The target is thioredoxin domain-containing protein 9 from Sophophora fruit flies, and the binder is a nanobody (VHH). The site lies where helices meet a strand, with nonpolar side chains interspersed among mostly basic charged ones.

Target sequence: MEMELDHLDDLKVLREQRLHEMKELNNKKQEWLKCGHGTYTELAGEKEFFETSKKSNNIVIHFYCDGNERCRIVDMHLMILASKHVETKFCKLNADKSPFLTSRLRIVVMPTIALVKDSKVEGFIVGFTNLGNCDDFSTEMLEWRIGQSGAIDYNGDLMQPPEGKRKPCQID

Starting nanobody: EVQLVESGGGLVQAGGSLRLSCVASGIDISDASMAWYRQPPGNERDWVATIMEVLTTDADSVKGRFTVSRDNAKNTLYLQMNSLEPEDTATYYCWDEFNEIWGQGTLVTVSS

Modelled complex:
């Protein structure tokens, strides 16, 4: 009898903790949505990026150039991921409008995705080399690569690529 | 007139830590683009880390070990260096992007 009562009290505590955690997560998601997360946004220039970096600690930014089909492919994937990962700001910036950033970040190949966690640039996805070196990579493969940087909350296995093939190439 | 003064260098064993400071006078470095460079003996200056407003980035050779930060109240730039290796032995310089001014440097020697 005493052991059953103690067990029931433990289950009630765990349930109350989970309900509290769910409420806090929903509140956090609403705050992120108010900051403009949840959509894939084109930035007008470097000034808007620095303003964005003050508001969002986690950022996925695509440096693109006009007329580049591979940049359009990246846009399609990031639009999907932006709506899935509201904890992170997804945006794009024309490399021609960002000479200071591209110089300081050593961005010379387009597309390049810079990955920001806790206001620190943690890494880059340069072209498609780490995405199978082809145009038909999956959104899930890109999500997995972004997740390795910590710029998003990735819910899968960071050690296992989503397509079940051999481990991806080492970071360049 | 703008001056940058580095301090905090010294002799440290491999695996140890140091925190370098760069005190700015004559300019408010809040939200400025500031950087750390280092010059190993007999070599050219190499970029180490940059802070652009709140965003930071660092060289691959120091990634995960060094952290650049800024204390606006003290008008001071910092470089926290952890897990030091003998290859980190160099004179470390503070750089102000806007004014294009170097500090005098502070020597860090990492012994094995």
């Amino acid at each position: 009898m005493e052991m059953e009562l103690d067990h029931l009290d433990d289950l009630k505590v765990l349930r109350e903790q989970r309900l509290h955690e769910m409420k806090e997560l929903n509140n956090k998601k609403q705050e992120w949505l108010k900051c403009g997360h949840g959509t894939y946004t084109e930035l007008a220039g470097e000034k808007e990026f620095f303003e964005t970096s003050k508001k969002s600690n986690n950022i996925v930014i695509h440096f693109y150039c006009d007329g580049n089909e591979r940049c359009r492919i990246v846009d399609m994937h990031l639009m999907i991921l932006a709506s899935k990962h509201v904890e992170t700001k997804f945006c794009k910036l024309n490399a021609d409008k960002s000479p200071f950033l591209t110089s300081r970040l050593r961005i010379v190949v387009m597309p390049t995705i810079a990955l920001v966690k806790d206001s620190k640039v943690e890494g880059f996805i340069v072209g498609f080399t780490n995405l199978g070196n082809c145009d038909d990579f999956s959104t899930e493969m890109l999500e997995w690569r972004i997740g390795q940087s910590g710029a998003i909350d990735y819910n899968g296995d960071l050690m296992q690529p989503p397509e079940g093939k051999r481990k991806p190439c080492q970071i360049d | 007139e703008v001056q940058l003064v580095e301090s905090g260098g010294g002799l440290v064993q491999a695996g140890g830590s140091l925190r370098l400071s760069c005190v700015a006078s004559g300019i408010d470095i809040s939200d400025a683009s500031m950087a750390w460079y280092r010059q190993p003996p007999g070599n050219e200056r190499d970029w180490v880390a940059t802070i652009m407003e709140v965003l930071t980035t660092d060289a691959d050779s120091v990634k995960g070990r060094f952290t650049v930060s800024r204390d606006n109240a003290k008008n001071t730039l910092y470089l926290q260096m952890n897990s030091l290796e003998p290859e980190d032995t160099a004179t470390y310089y503070c750089w102000d992007e806007f004014n294009e001014i170097w500090g005098q440097g502070t020597l860090v020697t990492v012994s094995s």

Residues are numbered sequentially along each chain, not by an antibody scheme. Every structure and outcome here reflects a computed view of the interface rather than a laboratory measurement.

The target's helices contribute F49, F50, S53, K54, F100, L101, R104 and L105, while strands and loops supply R106, V116 and S119 through E122. The starting nanobody meets this surface mainly through CDR2, from M52 to D58, with further contacts from D31 and S33 in CDR1 and E97 in CDR3. Each variant is made from, and compared with, the current lead, which is at first the starting design.

## D31G+E53D+F98P

Predicted affinity is higher with D31G+E53D+F98P, and this variant becomes the current lead. Beforehand, binder D31 and E53 both form salt bridges with target K54. G31 gives up that pairing, while the shorter D53 keeps it but loses contact with target F50. Position 98 in CDR3 has no steady partner as either phenylalanine or proline. A single acid therefore seems enough for K54, although the contacts do not explain the gain and no one swap can be credited.

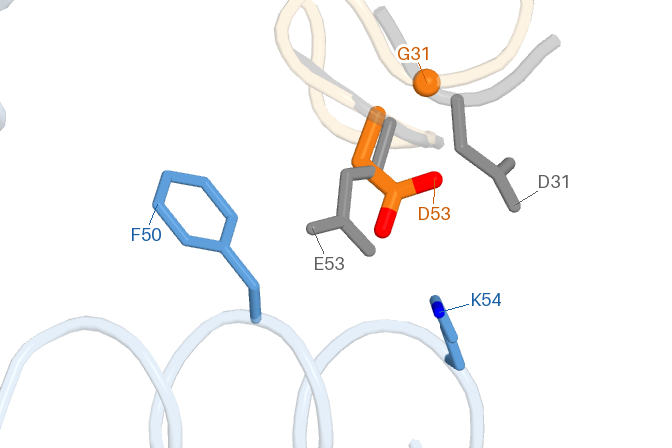
Binder swaps E53D and D31G near target F50 and K54, with old side chains in gray, new ones in orange and target residues in blue. Dashes in these pictures mark polar contacts in a single prediction; only those that persist from model to model count as bonds in the text.

## S33Q+D53Y+T56Y

S33Q+D53Y+T56Y gives much lower predicted affinity, and the nanobody can no longer be placed reliably. In the current lead, S33 grazes target F100, D53 pairs with target K54, and the backbone of T56 hydrogen-bonds to that of target S119 and V121. All three replacements are larger and one removes a charge, so crowding and a lost salt bridge are both plausible causes.

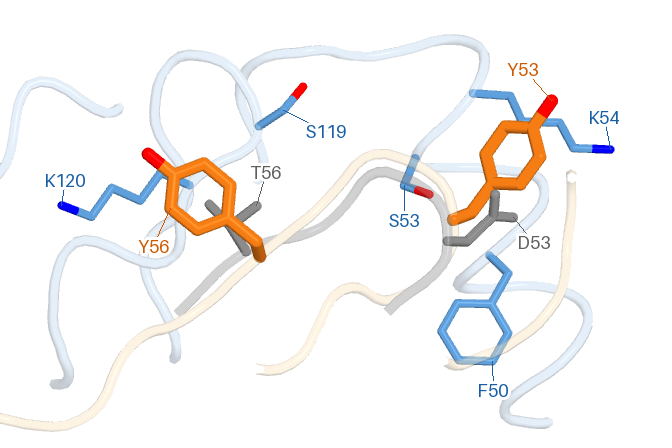
Binder swaps T56Y and D53Y with target F50, S53, K54, S119 and K120.

## V54Q

The CDR2 swap V54Q lowers predicted affinity. Valine rests against target S53, whereas glutamine hydrogen-bonds to that residue's backbone and leans on target K54. An added hydrogen bond need not be a net gain: the amide must shed water and a flexible chain must hold still, costs that a compact valine probably avoids.

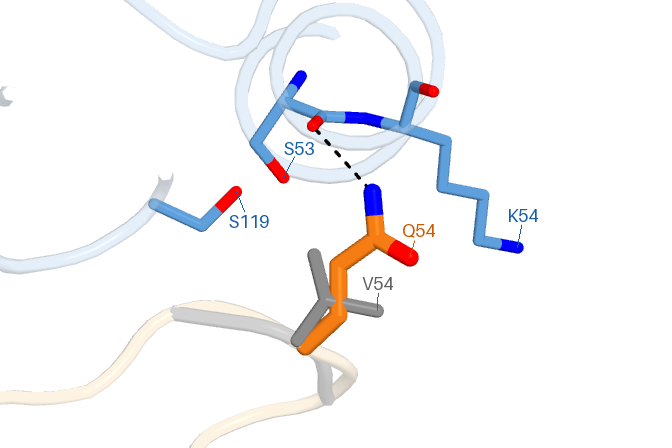
Binder swap V54Q beside target S53, K54 and S119.

## L55Y

With L55Y, predicted affinity is far lower. This CDR2 leucine sits in a largely nonpolar pocket formed by target F49, V116, S119 and V121, and with tyrosine no dependable binding geometry emerges. A rigid ring tipped with a hydroxyl may be too long or too flat for the space.

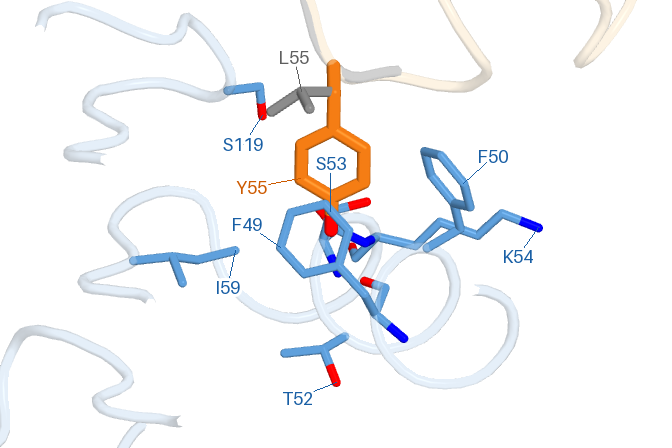
Binder swap L55Y laid onto the earlier design's pose, among target residues including F49, F50, S53 and S119.

## D53P+L55M+T57I

The variant D53P+L55M+T57I has much lower predicted affinity, and its position on the target is uncertain. Proline removes the acid facing target K54 and restricts the CDR2 backbone. Methionine puts an unbranched chain in the F49 pocket, and isoleucine enlarges the residue lying against target L105 and V121. Any of these could unsettle the loop.

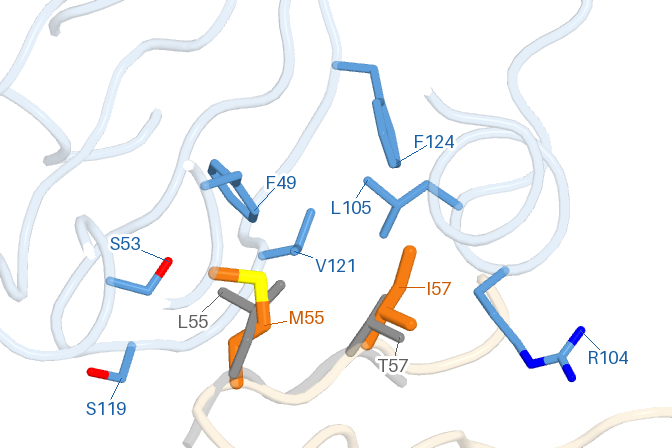
Binder swaps L55M and T57I with target residues including F49, L105, S119 and V121.

## L55E

Predicted affinity drops sharply with L55E, and the complex is left poorly defined. Glutamate is not much larger than leucine, so polarity is the likelier problem. Burying a carboxylate against target F49, V116 and V121 would strip it of water without offering a countercharge.

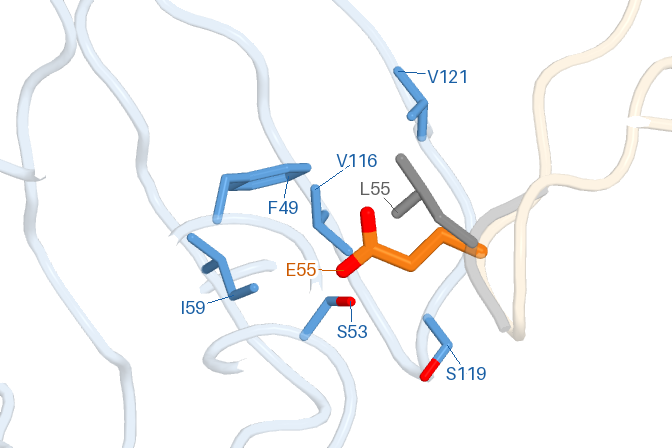
Binder swap L55E superimposed on the earlier design's pose, with target F49, S53, I59, V116, S119 and V121.

## S33G+L55M+E97K

Together, S33G+L55M+E97K make predicted affinity much lower, with no trustworthy bound arrangement. In the current lead, E97 lies against target F100 and forms a salt bridge with target R104, so lysine would set like charges side by side. That is a reasonable suspect, but the variant also alters the pocket residue and removes the serine side chain near F100, and the effects cannot be separated.

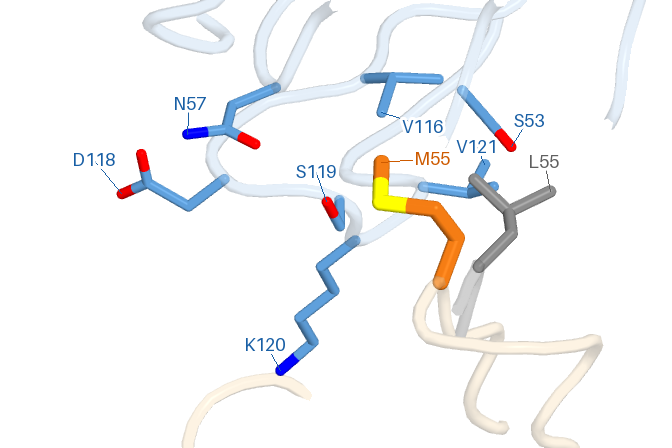
Binder swap L55M laid onto the earlier design's pose, near target residues including S53, V116, S119 and V121.

## L55F

L55F leaves predicted affinity far lower and the binding mode unresolved. Phenylalanine is nonpolar and lacks the hydroxyl of tyrosine, yet it too cannot stand in for leucine. The pocket between target F49 and V121 appears to select for size and shape as well as hydrophobicity.

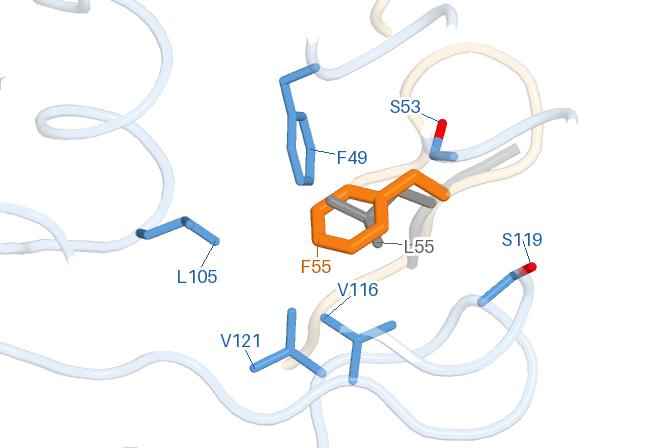
Binder swap L55F among target F49, S53, L105, V116, S119 and V121.

## S33R+L55V+T56N

For S33R+L55V+T56N, predicted affinity is much lower, and no clear placement is found. Arginine brings bulk and positive charge next to target F100, not far from R104, while valine may underfill the F49 pocket. Asparagine favors an extended backbone less than threonine does, which could weaken the pairing with target S119 and V121. None of these possibilities is isolated here.

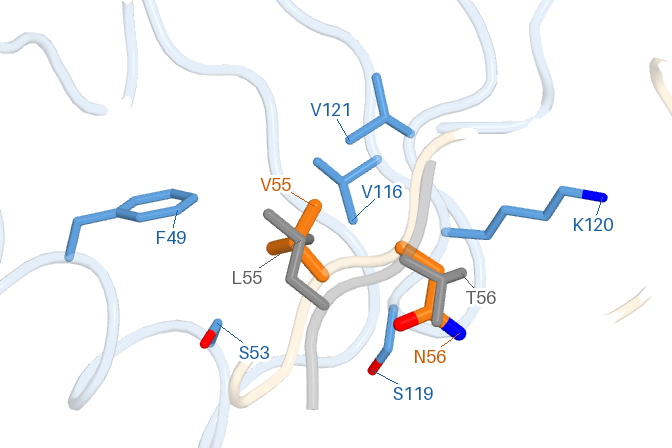
Binder swaps L55V and T56N overlaid on the earlier design's pose, with target F49, S53, V116, S119, K120 and V121.

## E97A

E97A alone is enough to make predicted affinity far lower. Alanine can neither pair with target R104 nor reach as far along target F100, and the nanobody loses its well-defined position. Although CDR2 supplies most of the interface, this CDR3 residue seems to provide an important separate anchor.

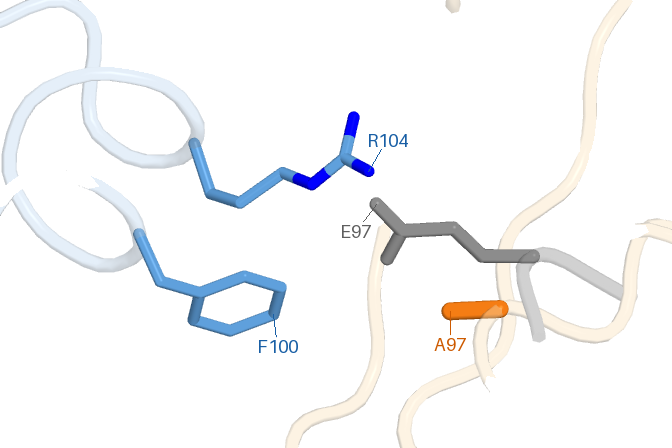
Binder swap E97A facing target F100 and R104.

## S33Y+D53Y+T57R

Much lower predicted affinity follows from S33Y+D53Y+T57R, and the modelled complex is too uncertain to read for contacts. Three small side chains become large ones, and target K54 loses its acidic partner. Arginine also puts a charge where threonine meets the nonpolar target residues L105 and V121. Steric and electrostatic penalties may both contribute.

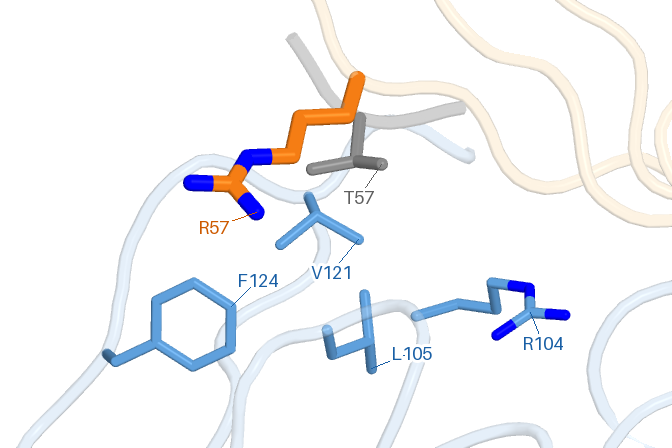
Binder swap T57R with target R104, L105, V121 and F124.

## D28S+D53G+P98F

Predicted affinity is far lower for D28S+D53G+P98F, which has no convincing docked position. In the current lead, neither D28 in CDR1 nor P98 touches the target steadily. Suspicion thus falls on D53G, which removes the salt bridge to target K54 and loosens the backbone, though indirect effects of the other swaps remain possible.

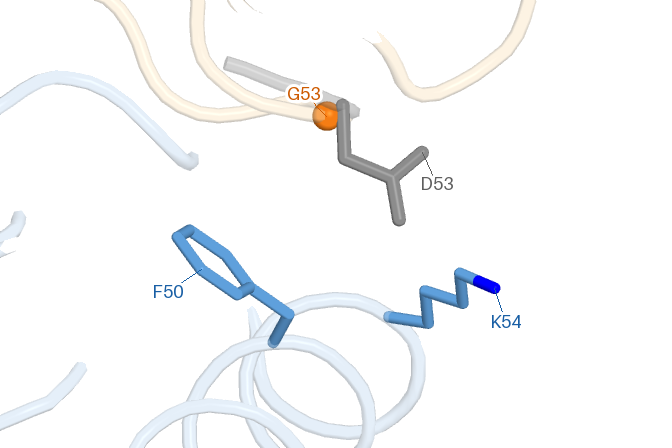
Binder swap D53G near target F50 and K54.

## L55I

L55I raises predicted affinity and is carried forward in the new current lead. Isoleucine keeps the contacts with target F49 and S119, gives up V116 and V121, and picks up target S53. It matches leucine in volume and aliphatic character but branches closer to the backbone. That shape may fit the F49 side of the pocket better, or steady the extended backbone beside binder T56.

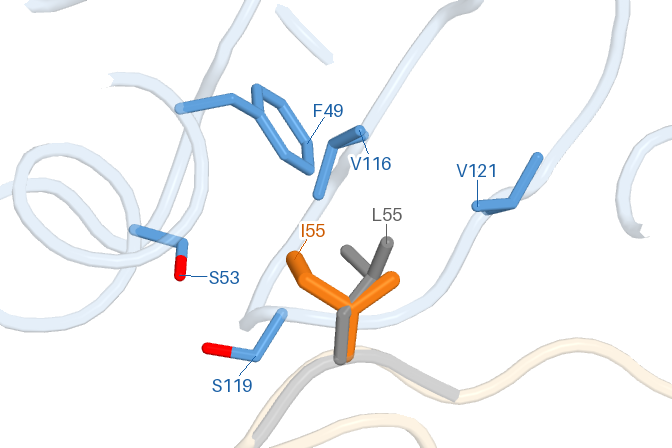
Binder swap L55I among target F49, S53, V116, S119 and V121.

## D53I

Against the updated lead, D53I has much lower predicted affinity. Isoleucine still touches target F50, as aspartate does in this lead, but the salt bridge with target K54 is gone. A contact gained between binder E97 and target F100 does not make up the difference. Position 53 appears to need negative charge more than nonpolar surface.

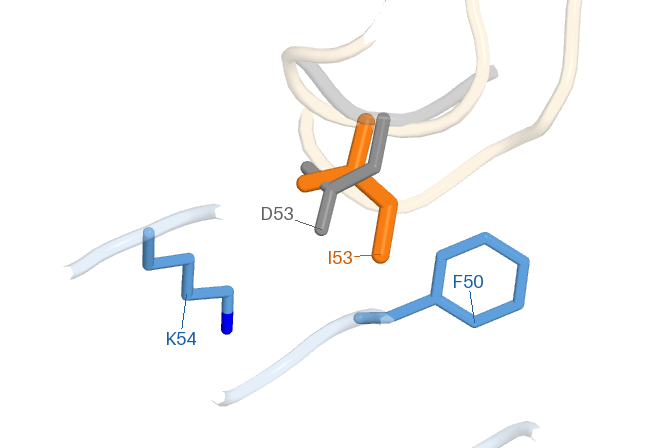
Binder swap D53I beside target F50 and K54.

## S33G

Predicted affinity is lower with S33G. In the current lead, this CDR1 serine sits against the ring of target F100, whereas glycine makes no lasting contact. Even a small side chain seems to supply useful packing here, and the added flexibility of glycine may carry its own cost.

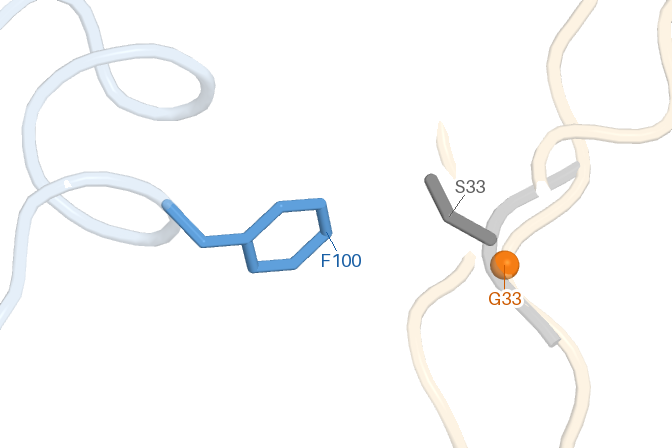
Binder swap S33G next to target F100.

## D53E

D53E leaves predicted affinity essentially unchanged, so the current lead keeps aspartate. Glutamate lies along target F50 and K54 without a steady salt bridge, while binder M52 gains contact with target L101 and binder E97 with target F100. The extra packing may offset the lost pairing. Unlike isoleucine, glutamate also retains a negative charge near K54, which may matter more than an exact bridging geometry.

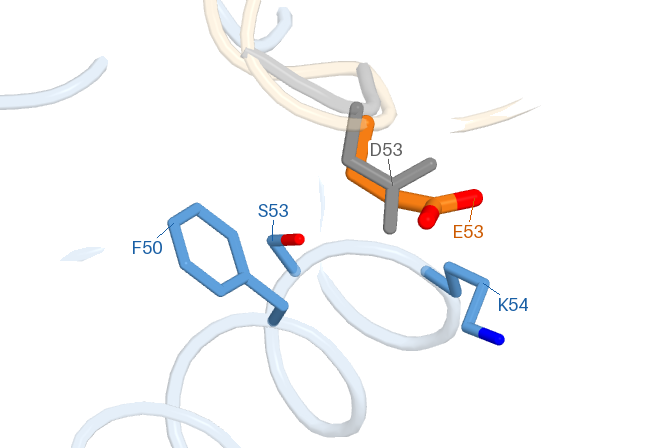
Binder swap D53E with target F50, S53 and K54.

## E97R

The charge reversal E97R makes predicted affinity far lower. Glutamate in the current lead both lies against target R104 and forms a salt bridge with it. Arginine does neither and settles on target F100 instead. Taken with E97A, this suggests that the position needs an acid, and that a long side chain able to pack is no substitute.

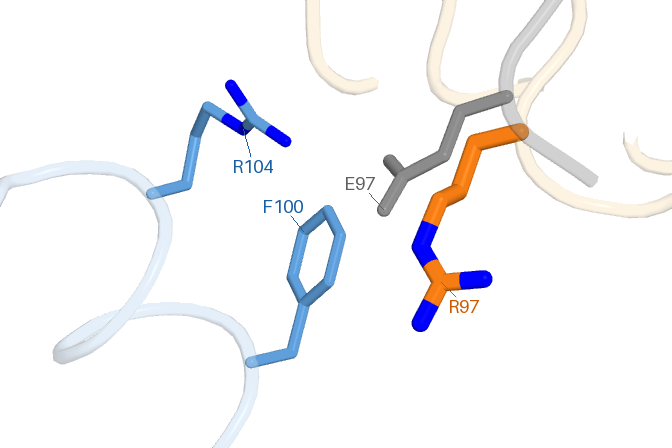
Binder swap E97R near target F100 and R104.

## E97D

With E97D, predicted affinity is higher, and the variant becomes the current lead. Aspartate preserves the salt bridge to target R104 while giving up the packing against it, and binder M52 gains contacts with target L101 and L105. The shorter acid may let CDR2 seat more closely on that helix while still pairing with the arginine.

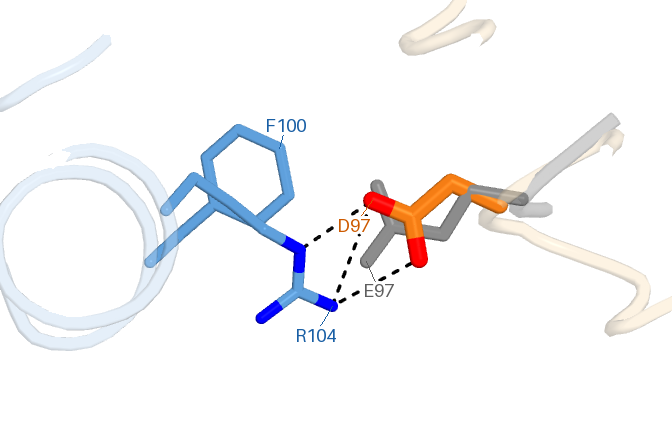
Binder swap E97D with target F100 and R104.

## The resulting design

The best design overall carries D31G+E53D+L55I+E97D+F98P. Its predicted affinity is much higher than that of the starting nanobody, and its interface is modelled with confidence.

Final nanobody: EVQLVESGGGLVQAGGSLRLSCVASGIDISGASMAWYRQPPGNERDWVATIMDVITTDADSVKGRFTVSRDNAKNTLYLQMNSLEPEDTATYYCWDDPNEIWGQGTLVTVSS

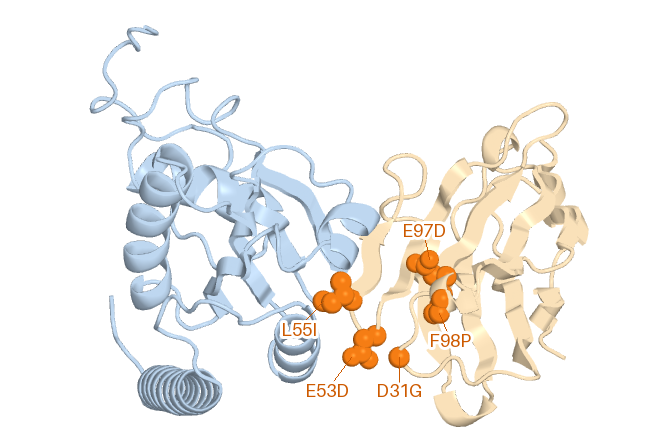
The whole final complex, with the target in pale blue, the binder in pale orange and side chains that differ from the start as orange spheres.

## What this target wants from a binder

The predictions favor a compact CDR2 that covers the nonpolar surface, with acids placed opposite the target's basic residues. Binder position 55 does best with a branched aliphatic side chain, isoleucine ahead of leucine. Position 53 favors either acid near target K54, and position 97 an acid facing target R104, preferably aspartate. Valine is preferred to glutamine at binder position 54, and serine to glycine at 33.

Other binder residues support the modelled interface but are never varied alone. M52 spans target F50, F100, L101, R104 and L105, and T56 pairs its backbone with target S119 and V121. T57 rests on target L105 and V121, D58 bridges to target K120, and framework W47 touches target R106.

The predictions disfavor aromatic rings or a negative charge at binder position 55, loss of the acid at 53 or 97, and charge reversal at 97. Bulky replacements at 33, 56 and 57 also call for caution, though they appear only alongside other swaps. The single swaps that raise predicted affinity keep a side chain's chemistry and adjust its branching or length.